# Side-chain replacements in a minibinder against a MADS-box domain-containing protein

Target sequence: MEWPQLTLEDNQPNLLQGPAELTSSPDFTANDEVWMSHQSRKRLPPHQGIVQRRRRRRQCLFRKIVEYTDGNEAQVYILIDIHGQYFILNTDSSGTWPPSEEQIEKHYPHTVRKTYKDYQASSKKRRGRRETLFRKSVEYSDKCSADVSVIIYVNNRYLTLYTNGNPPPSVEQTVRLLNPV

Starting binder sequence: NVTEEQREEAQEELTYILYPIKELAKDTGESADEVLQEALQNKEYYQVLKKIAKRVPDLYEEFLERVEALN

A model of the two together, with the target as the first chain:
Amino acid sequence: MEWPQLTLEDNQPNLLQGPAELTSSPDFTANDEVWMSHQSRKRLPPHQGIVQRRRRRRQCLFRKIVEYTDGNEAQVYILIDIHGQYFILNTDSSGTWPPSEEQIEKHYPHTVRKTYKDYQASSKKRRGRRETLFRKSVEYSDKCSADVSVIIYVNNRYLTLYTNGNPPPSVEQTVRLLNPV
Amino acid sequence: NVTEEQREEAQEELTYILYPIKELAKDTGESADEVLQEALQNKEYYQVLKKIAKRVPDLYEEFLERVEALN
Repeated sequence: MEWPQLTLEDNQPNLLQGPAELTSSPDFTANDEVWMSHQSRKRLPPHQGIVQRRRRRRQCLFRKIVEYTDGNEAQVYILIDIHGQYFILNTDSSGTWPPSEEQIEKHYPHTVRKTYKDYQASSKKRRGRRETLFRKSVEYSDKCSADVSVIIYVNNRYLTLYTNGNPPPSVEQTVRLLNPV
Repeated sequence: NVTEEQREEAQEELTYILYPIKELAKDTGESADEVLQEALQNKEYYQVLKKIAKRVPDLYEEFLERVEALN
């Protein structure tokens, strides 16, 4: 199937030839017109490299999670939401984990709830590999404009960090979003 | 042939193109289609969209549907 909606096949868009000189008359006002024209022409943000930088940061974060679970008897689930696109790492391969938020809330010993404020740059820096994971998750959220949700299960206890304060979509909801009906 | 990783990267690229289109259309009152035409005149956006349309045409068609839905 061809792509009729992309009418600019292999041709370099000649539409770049749009005149920038909407200069009316006097050159003495040209700065304002040029400035307005430049602002209008740069209405779209730069795109090159942004996705690659976000992917590299994400890969680093996921690698640290894997390293944490390799060094501990732990399970980690992380969901990153960037503008409705989900990126998920789940160290459990069973397909049945993590449990629902209700089950996490009811778990004993009680779940440790971390917050965005606990790991802001101005916050007191606590040591430890798990604290580093939470701190890096907030850093990713800040630098990549993402919502990050982390669920850790270790020593029969859950720890969570939801950077926007809300639990992630359920596993069922994420499946529906990735495979719409 | 496209690997699953290449497909995921294409989806991520399309999302980062869709987001500026949505925000600009919202801020200016222009249709998303008008903003998409402007994006096709931007070399960075055009080259990404052209590559994706060629390599993963189903994702490109889905992207166009998402743009139309913003109108």

The target is a MADS-box domain-containing protein from Ajellomycetaceae, possibly a single domain of it, and the binder is a 71-residue helical minibinder. The site on the target comprises loop and helical residues from E21 to P46, an arginine-rich helix from H47 to Q59, a mostly strand segment from I82 to F87, and the C-terminal residues N179 to V181.

All structures and binding effects are computed rather than measured. Each trial makes two replacements in the current lead, the best binder so far.

## Trial 1: E to D at 12, K to S at 50

The binder is altered by E to D at position 12 and K to S at position 50, and its predicted grip on the target loosens. Both replacements shorten a side chain, in helices 1 and 3 respectively. Neither design can be placed reliably on the target, so contacts cannot explain the loss. The starting design remains the current lead.

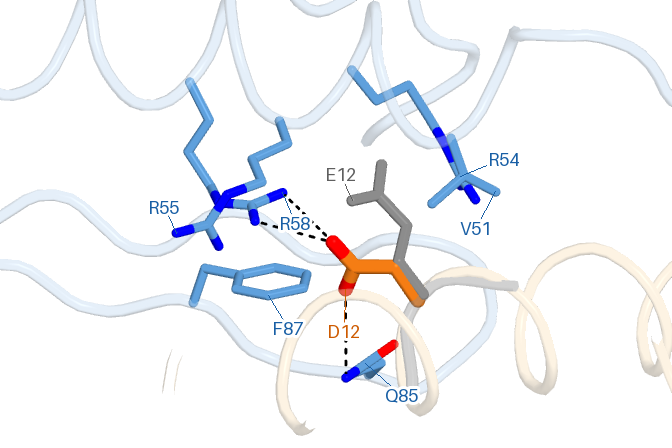
E to D at position 12 near target V51, R55, R58 and F87, with the old binder laid onto the new pose (old side chain gray, new orange, target blue). These views use one predicted model apiece and draw its polar contacts as dashes; the text counts only contacts that most of the models share.

## Trial 2: E to D at 13, D to S at 33

With E to D at position 13 and D to S at position 33, the modelled association seems to improve greatly. A defined binding mode appears, in which D13 of helix 1 forms a salt bridge with target R55, rests against target H47 and makes a backbone hydrogen bond to it. S33, in helix 2, has no consistent partner. The shorter acid may suit this basic patch, although its effect is not isolated. Both replacements are carried forward.

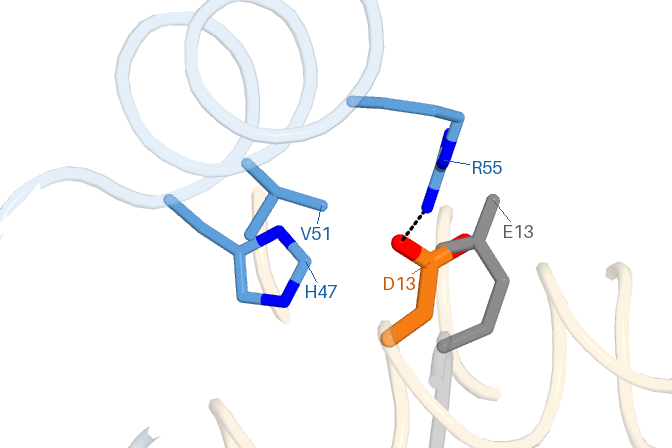
E to D at position 13, with target H47, V51 and R55.

## Trial 3: E to K at 5, E to Q at 44

Binding is examined for E to K at position 5 with E to Q at position 44, and the result is a large predicted loss relative to the current lead. In the lead, E5 of helix 1 only grazes target Q59, while E44 of helix 3 lies against target H47 and Q48 and hydrogen-bonds to their backbone. The variant has no reliable placement. Glutamate may cap the start of the target helix better than neutral glutamine, and added positive charge may also suit this basic site poorly.

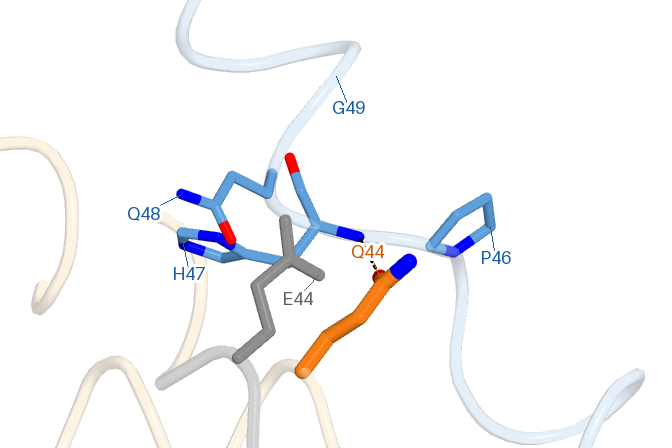
E to Q at position 44, with target P46, H47, Q48 and G49.

## Trial 4: E to D at 12, L to V at 36

Combining E to D at position 12 with L to V at position 36 is predicted to disfavor complex formation strongly. Binder E12 forms salt bridges with target R55 and R58 and lies against V51 and F87, whereas L36 in helix 2 makes no lasting contact. The variant's position becomes uncertain. Aspartate keeps the charge but may be too short to reach both arginines, consistent with the loss in trial 1.

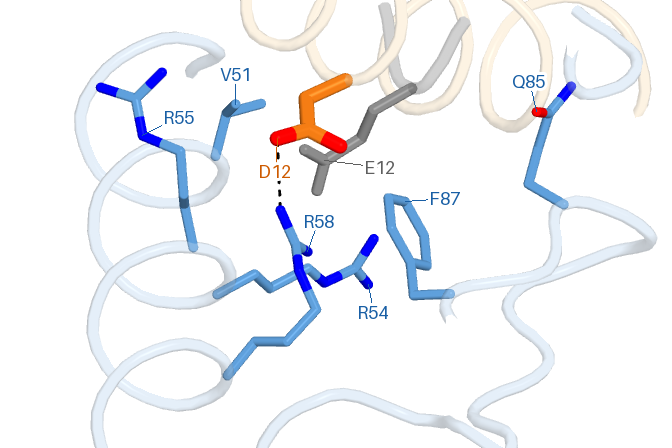
E to D at position 12, with target V51, R55, R58 and F87.

## Trial 5: L to I at 49, L to F at 64

The computed binding call for L to I at position 49 with L to F at position 64 is essentially no change. Neither leucine engages the target steadily, nor does I49 in helix 3, but F64 in helix 4 reaches target W3 and P4. As the binder shifts, its E8 meets target F87 and its E9 loses a backbone hydrogen bond to target R55. These changes may offset each other, and the pair is not kept.

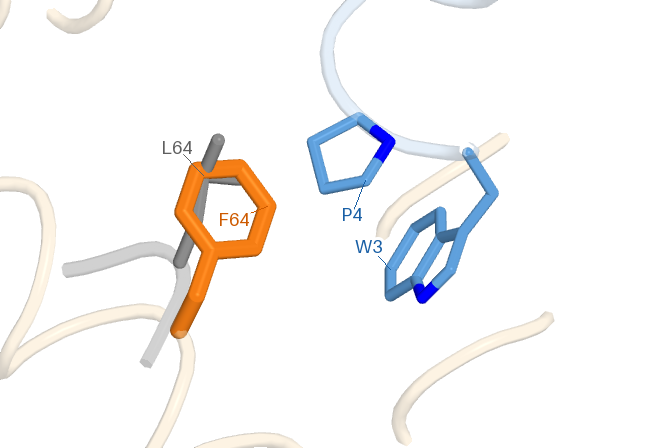
L to F at position 64, with target W3 and P4.

## Trial 6: K to L at 43, L to H at 64

The predicted affinity conferred by K to L at position 43 and L to H at position 64 trails that of the current lead. These positions, in helices 3 and 4, lack persistent target contacts before and after, yet the binder adopts a different pose. Direct contacts do not explain the loss.

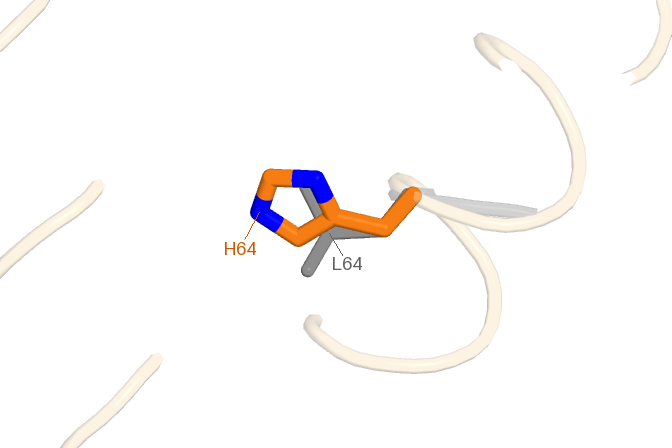
L to H at position 64, with the old binder laid onto the new pose and no target residue close enough to draw.

## Trial 7: Y to M at 45, R to V at 66

The binder is altered by Y to M at position 45 and R to V at position 66, and its predicted grip loosens sharply. Y45 in helix 3 sits against target L44 and H47 and hydrogen-bonds to the backbone of P45, while R66 in helix 4 has no regular partner. The variant cannot be placed with confidence. Methionine lacks both the ring and the hydroxyl, making position 45 the likelier cause.

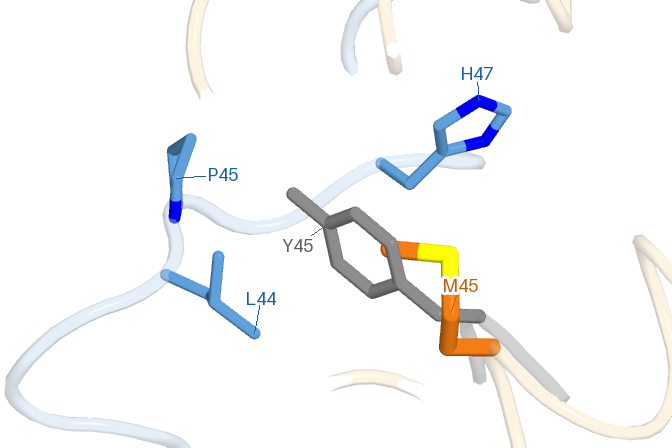
Y to M at position 45 near target L44, P45 and H47, with the variant laid onto the earlier pose.

## Trial 8: E to I at 9, E to M at 30

With E to I at position 9 and E to M at position 30, the modelled association seems to deteriorate. The binder shifts, and I9 in helix 1 still touches target R55 but lacks the backbone hydrogen bond that E9 makes. Binder loop residue E30 forms a salt bridge with target R43, which M30 merely brushes. Removing two acids beside arginines probably reduces charge complementarity.

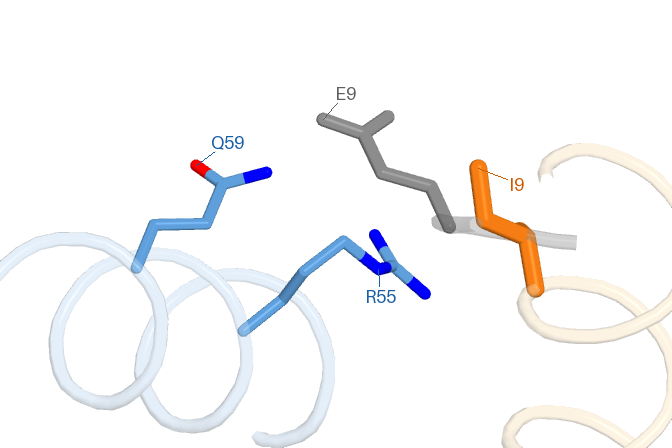
E to I at position 9, with target R55 and Q59.

## Trial 9: Q to I at 11, K to L at 54

For Q to I at position 11 with K to L at position 54, computed binding shows a large loss relative to the current lead. Q11 in helix 1 lightly touches target Q85, and K54 in helix 3 forms a salt bridge with target D10. No dependable binding mode remains after the replacements. Losing that bridge, or placing hydrophobic groups at polar positions, could be responsible.

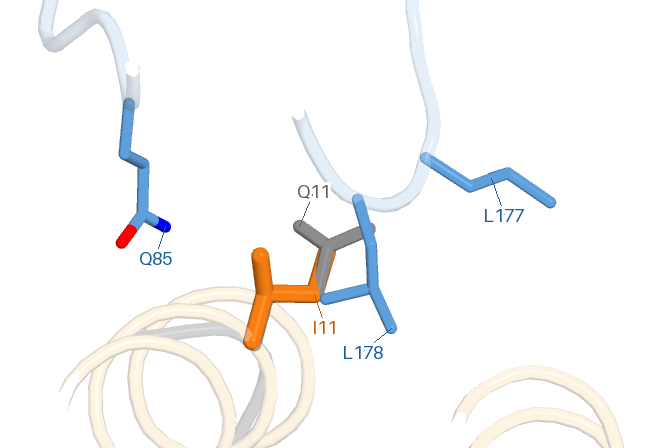
Q to I at position 11 near target Q85, L177 and L178, with the variant laid onto the earlier pose.

## Trial 10: L to Y at 40, E to R at 62

Combining L to Y at position 40 with E to R at position 62 is predicted to favor complex formation. Y40 in helix 2 rests on target P26, where leucine makes no sustained contact. Position 62 in helix 4 has no steady partner in either form. The binder shifts, bringing its E8 against target F87 and its Y46 against P26, while its Y60 hydrogen-bonds to target S25. Aromatic rings pack well on proline, which may contribute to the gain. Both replacements are carried forward.

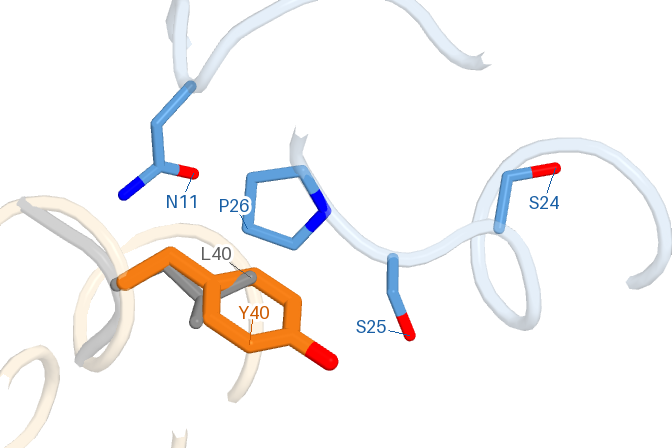
L to Y at position 40 near target S24, S25 and P26, with the old binder laid onto the new pose.

## Trial 11: Y to H at 16, L to H at 24

The computed binding call for Y to H at position 16 with L to H at position 24 is a large loss. In helix 1, Y16 contacts target H47, I50, V51, R54 and H83, and L24 contacts target R43 and L44. The variant has no trustworthy placement. Histidine is smaller than tyrosine and more polar than leucine, so it may fit both surfaces poorly.

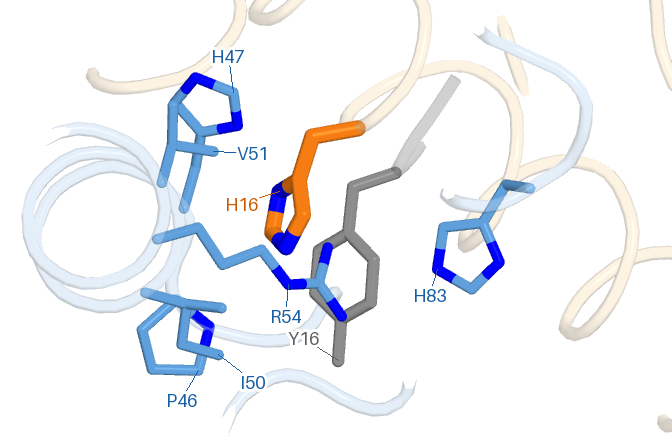
Y to H at position 16, with target H47, I50, V51, R54 and H83.

## Trial 12: P to V at 20, Y to L at 60

The predicted affinity conferred by P to V at position 20 and Y to L at position 60 exceeds that of the current lead. V20 retains the contact with target P45. L60 in helix 4 gives up the hydrogen bond to target S25 and only skims S25 and F28.

Elsewhere, binder Q11 and Y16 gain hydrogen bonds to target N179 and the P46 backbone respectively, and binder T15 meets target P180. Binder Y16 and L24 lose their packing against target R54 and R43. Removing a proline may let helix 1 settle more favorably, although this pair does not separate the two effects. Both replacements are carried forward.

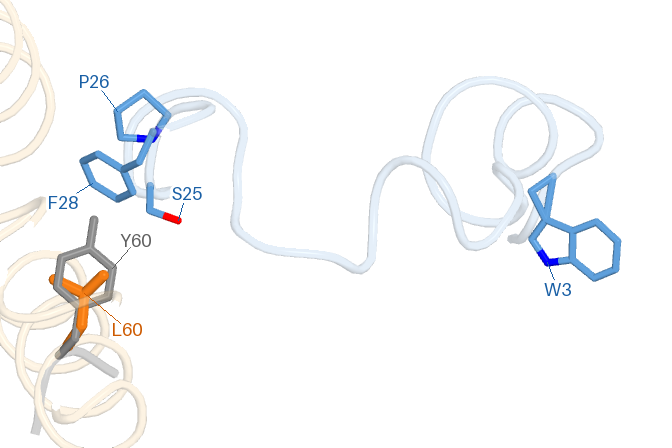
Y to L at position 60, with target W3, S25, P26 and F28.

## Trial 13: E to N at 9, Y to H at 16

The binder is altered by E to N at position 9 and Y to H at position 16, which loosens its predicted grip. N9 still touches and hydrogen-bonds to target R55, but carries no charge. H16 keeps target H47 and V51 while losing I50 and the bond to the P46 backbone. Some contacts form elsewhere, but binder Q11 and L14 lose theirs with target N179 and V181. Both the smaller ring and the missing charge may matter.

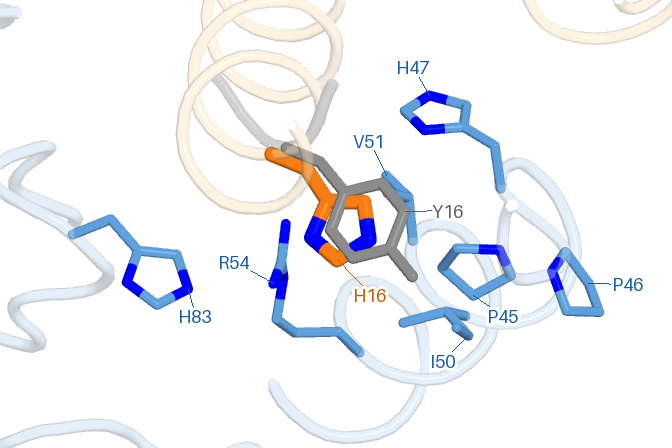
Y to H at position 16, with target P46, H47, I50 and V51.

## Trial 14: L to H at 24, L to Y at 60

With L to H at position 24 and L to Y at position 60, the modelled association seems to deteriorate. H24 and Y60 lie against target L44 and F28 respectively, which the leucines only graze, so local packing does not explain the result. The cost may arise elsewhere: binder Q11 and D13 lose hydrogen bonds to target N179 and H47, and binder N42 leaves target L44.

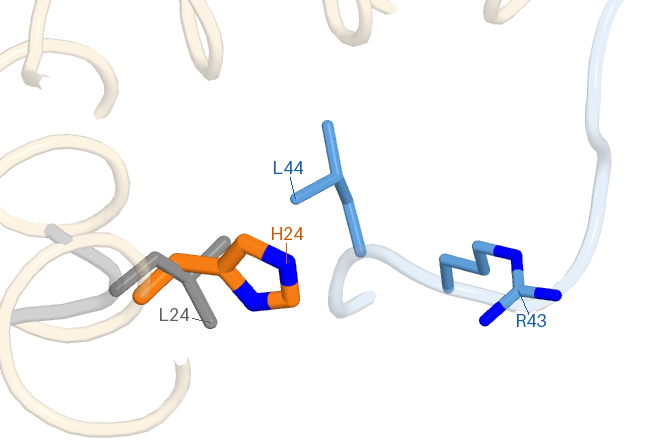
L to H at position 24, with target R43 and L44.

## Trial 15: Y to H at 16, L to Y at 60

Binding is examined for Y to H at position 16 with L to Y at position 60, and the result is a predicted loss relative to the current lead. H16 hydrogen-bonds to target H47 but again loses I50 and the P46 backbone. Y60 regains its bond to target S25 and its packing on S25 and F28, while binder Q11 and T15 lose contacts with target N179 and P180. The new bonds apparently do not compensate.

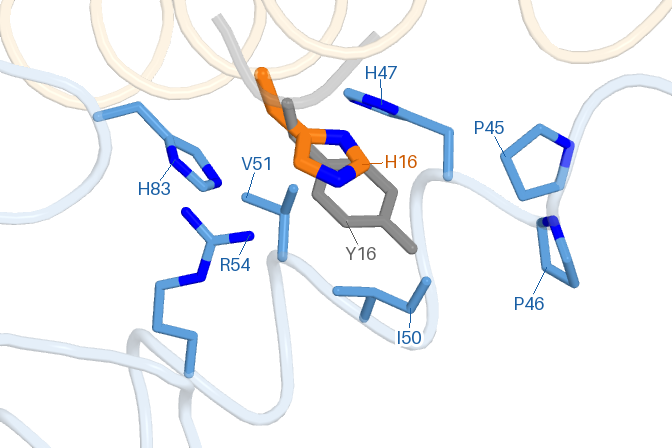
Y to H at position 16, with target P46, H47, I50 and V51.

## Trial 16: A to D at 10, L to Y at 60

Combining A to D at position 10 with L to Y at position 60 is predicted to disfavor complex formation. Position 10 in helix 1 has no stable target contact either way, and Y60 lacks even the light contacts of L60. Binder Q11 moves against target Q85 and loses its bonds to N179 and V181, and binder L14 also leaves V181. Aspartate may weaken the helix, but all three returns to Y60 lose the bond to N179, suggesting an indirect cost of the bulkier residue.

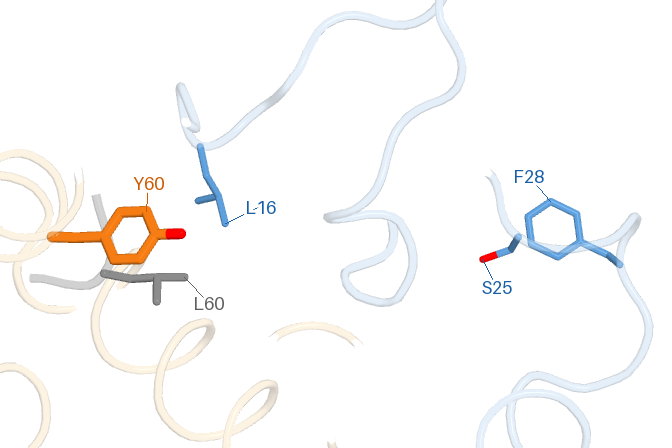
L to Y at position 60, with target L16, S25 and F28.

## The final design and what the target favors

The best design is that of trial 12, which has a confidently modelled interface and is predicted to bind far better than the start. It carries D13, V20, S33, Y40, L60 and R62.

Final binder sequence: NVTEEQREEAQEDLTYILYVIKELAKDTGESASEVLQEAYQNKEYYQVLKKIAKRVPDLLERFLERVEALN

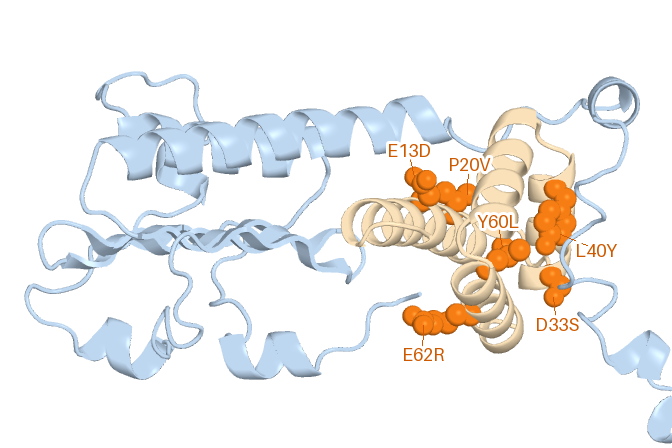
The final complex, with the target pale blue, the binder pale orange and side chains that differ from the start as orange spheres.

Because replacements come in pairs, single-position preferences are inferences. The predictions favor acidic binder residues facing the basic part of the target: E12 at R55 and R58, the shorter D13 at H47 and R55, E9 beside R55, E30 at R43, and E44 at the backbone of H47 and Q48. They also favor tyrosines that both pack and hydrogen-bond: binder Y16 and Y45 along target L44 to V51, and binder Y40 and Y46 around target P26 and W35.

Aliphatic side chains are favored at binder positions 20, 24 and 60, in a pose where binder Q11, L14, T15 and R62 hold the target's C terminus. The predictions argue against neutralizing the interface acids, shortening E12, introducing histidine at 16 or 24 or methionine at 45, making 11 and 54 hydrophobic together, and restoring tyrosine at 60.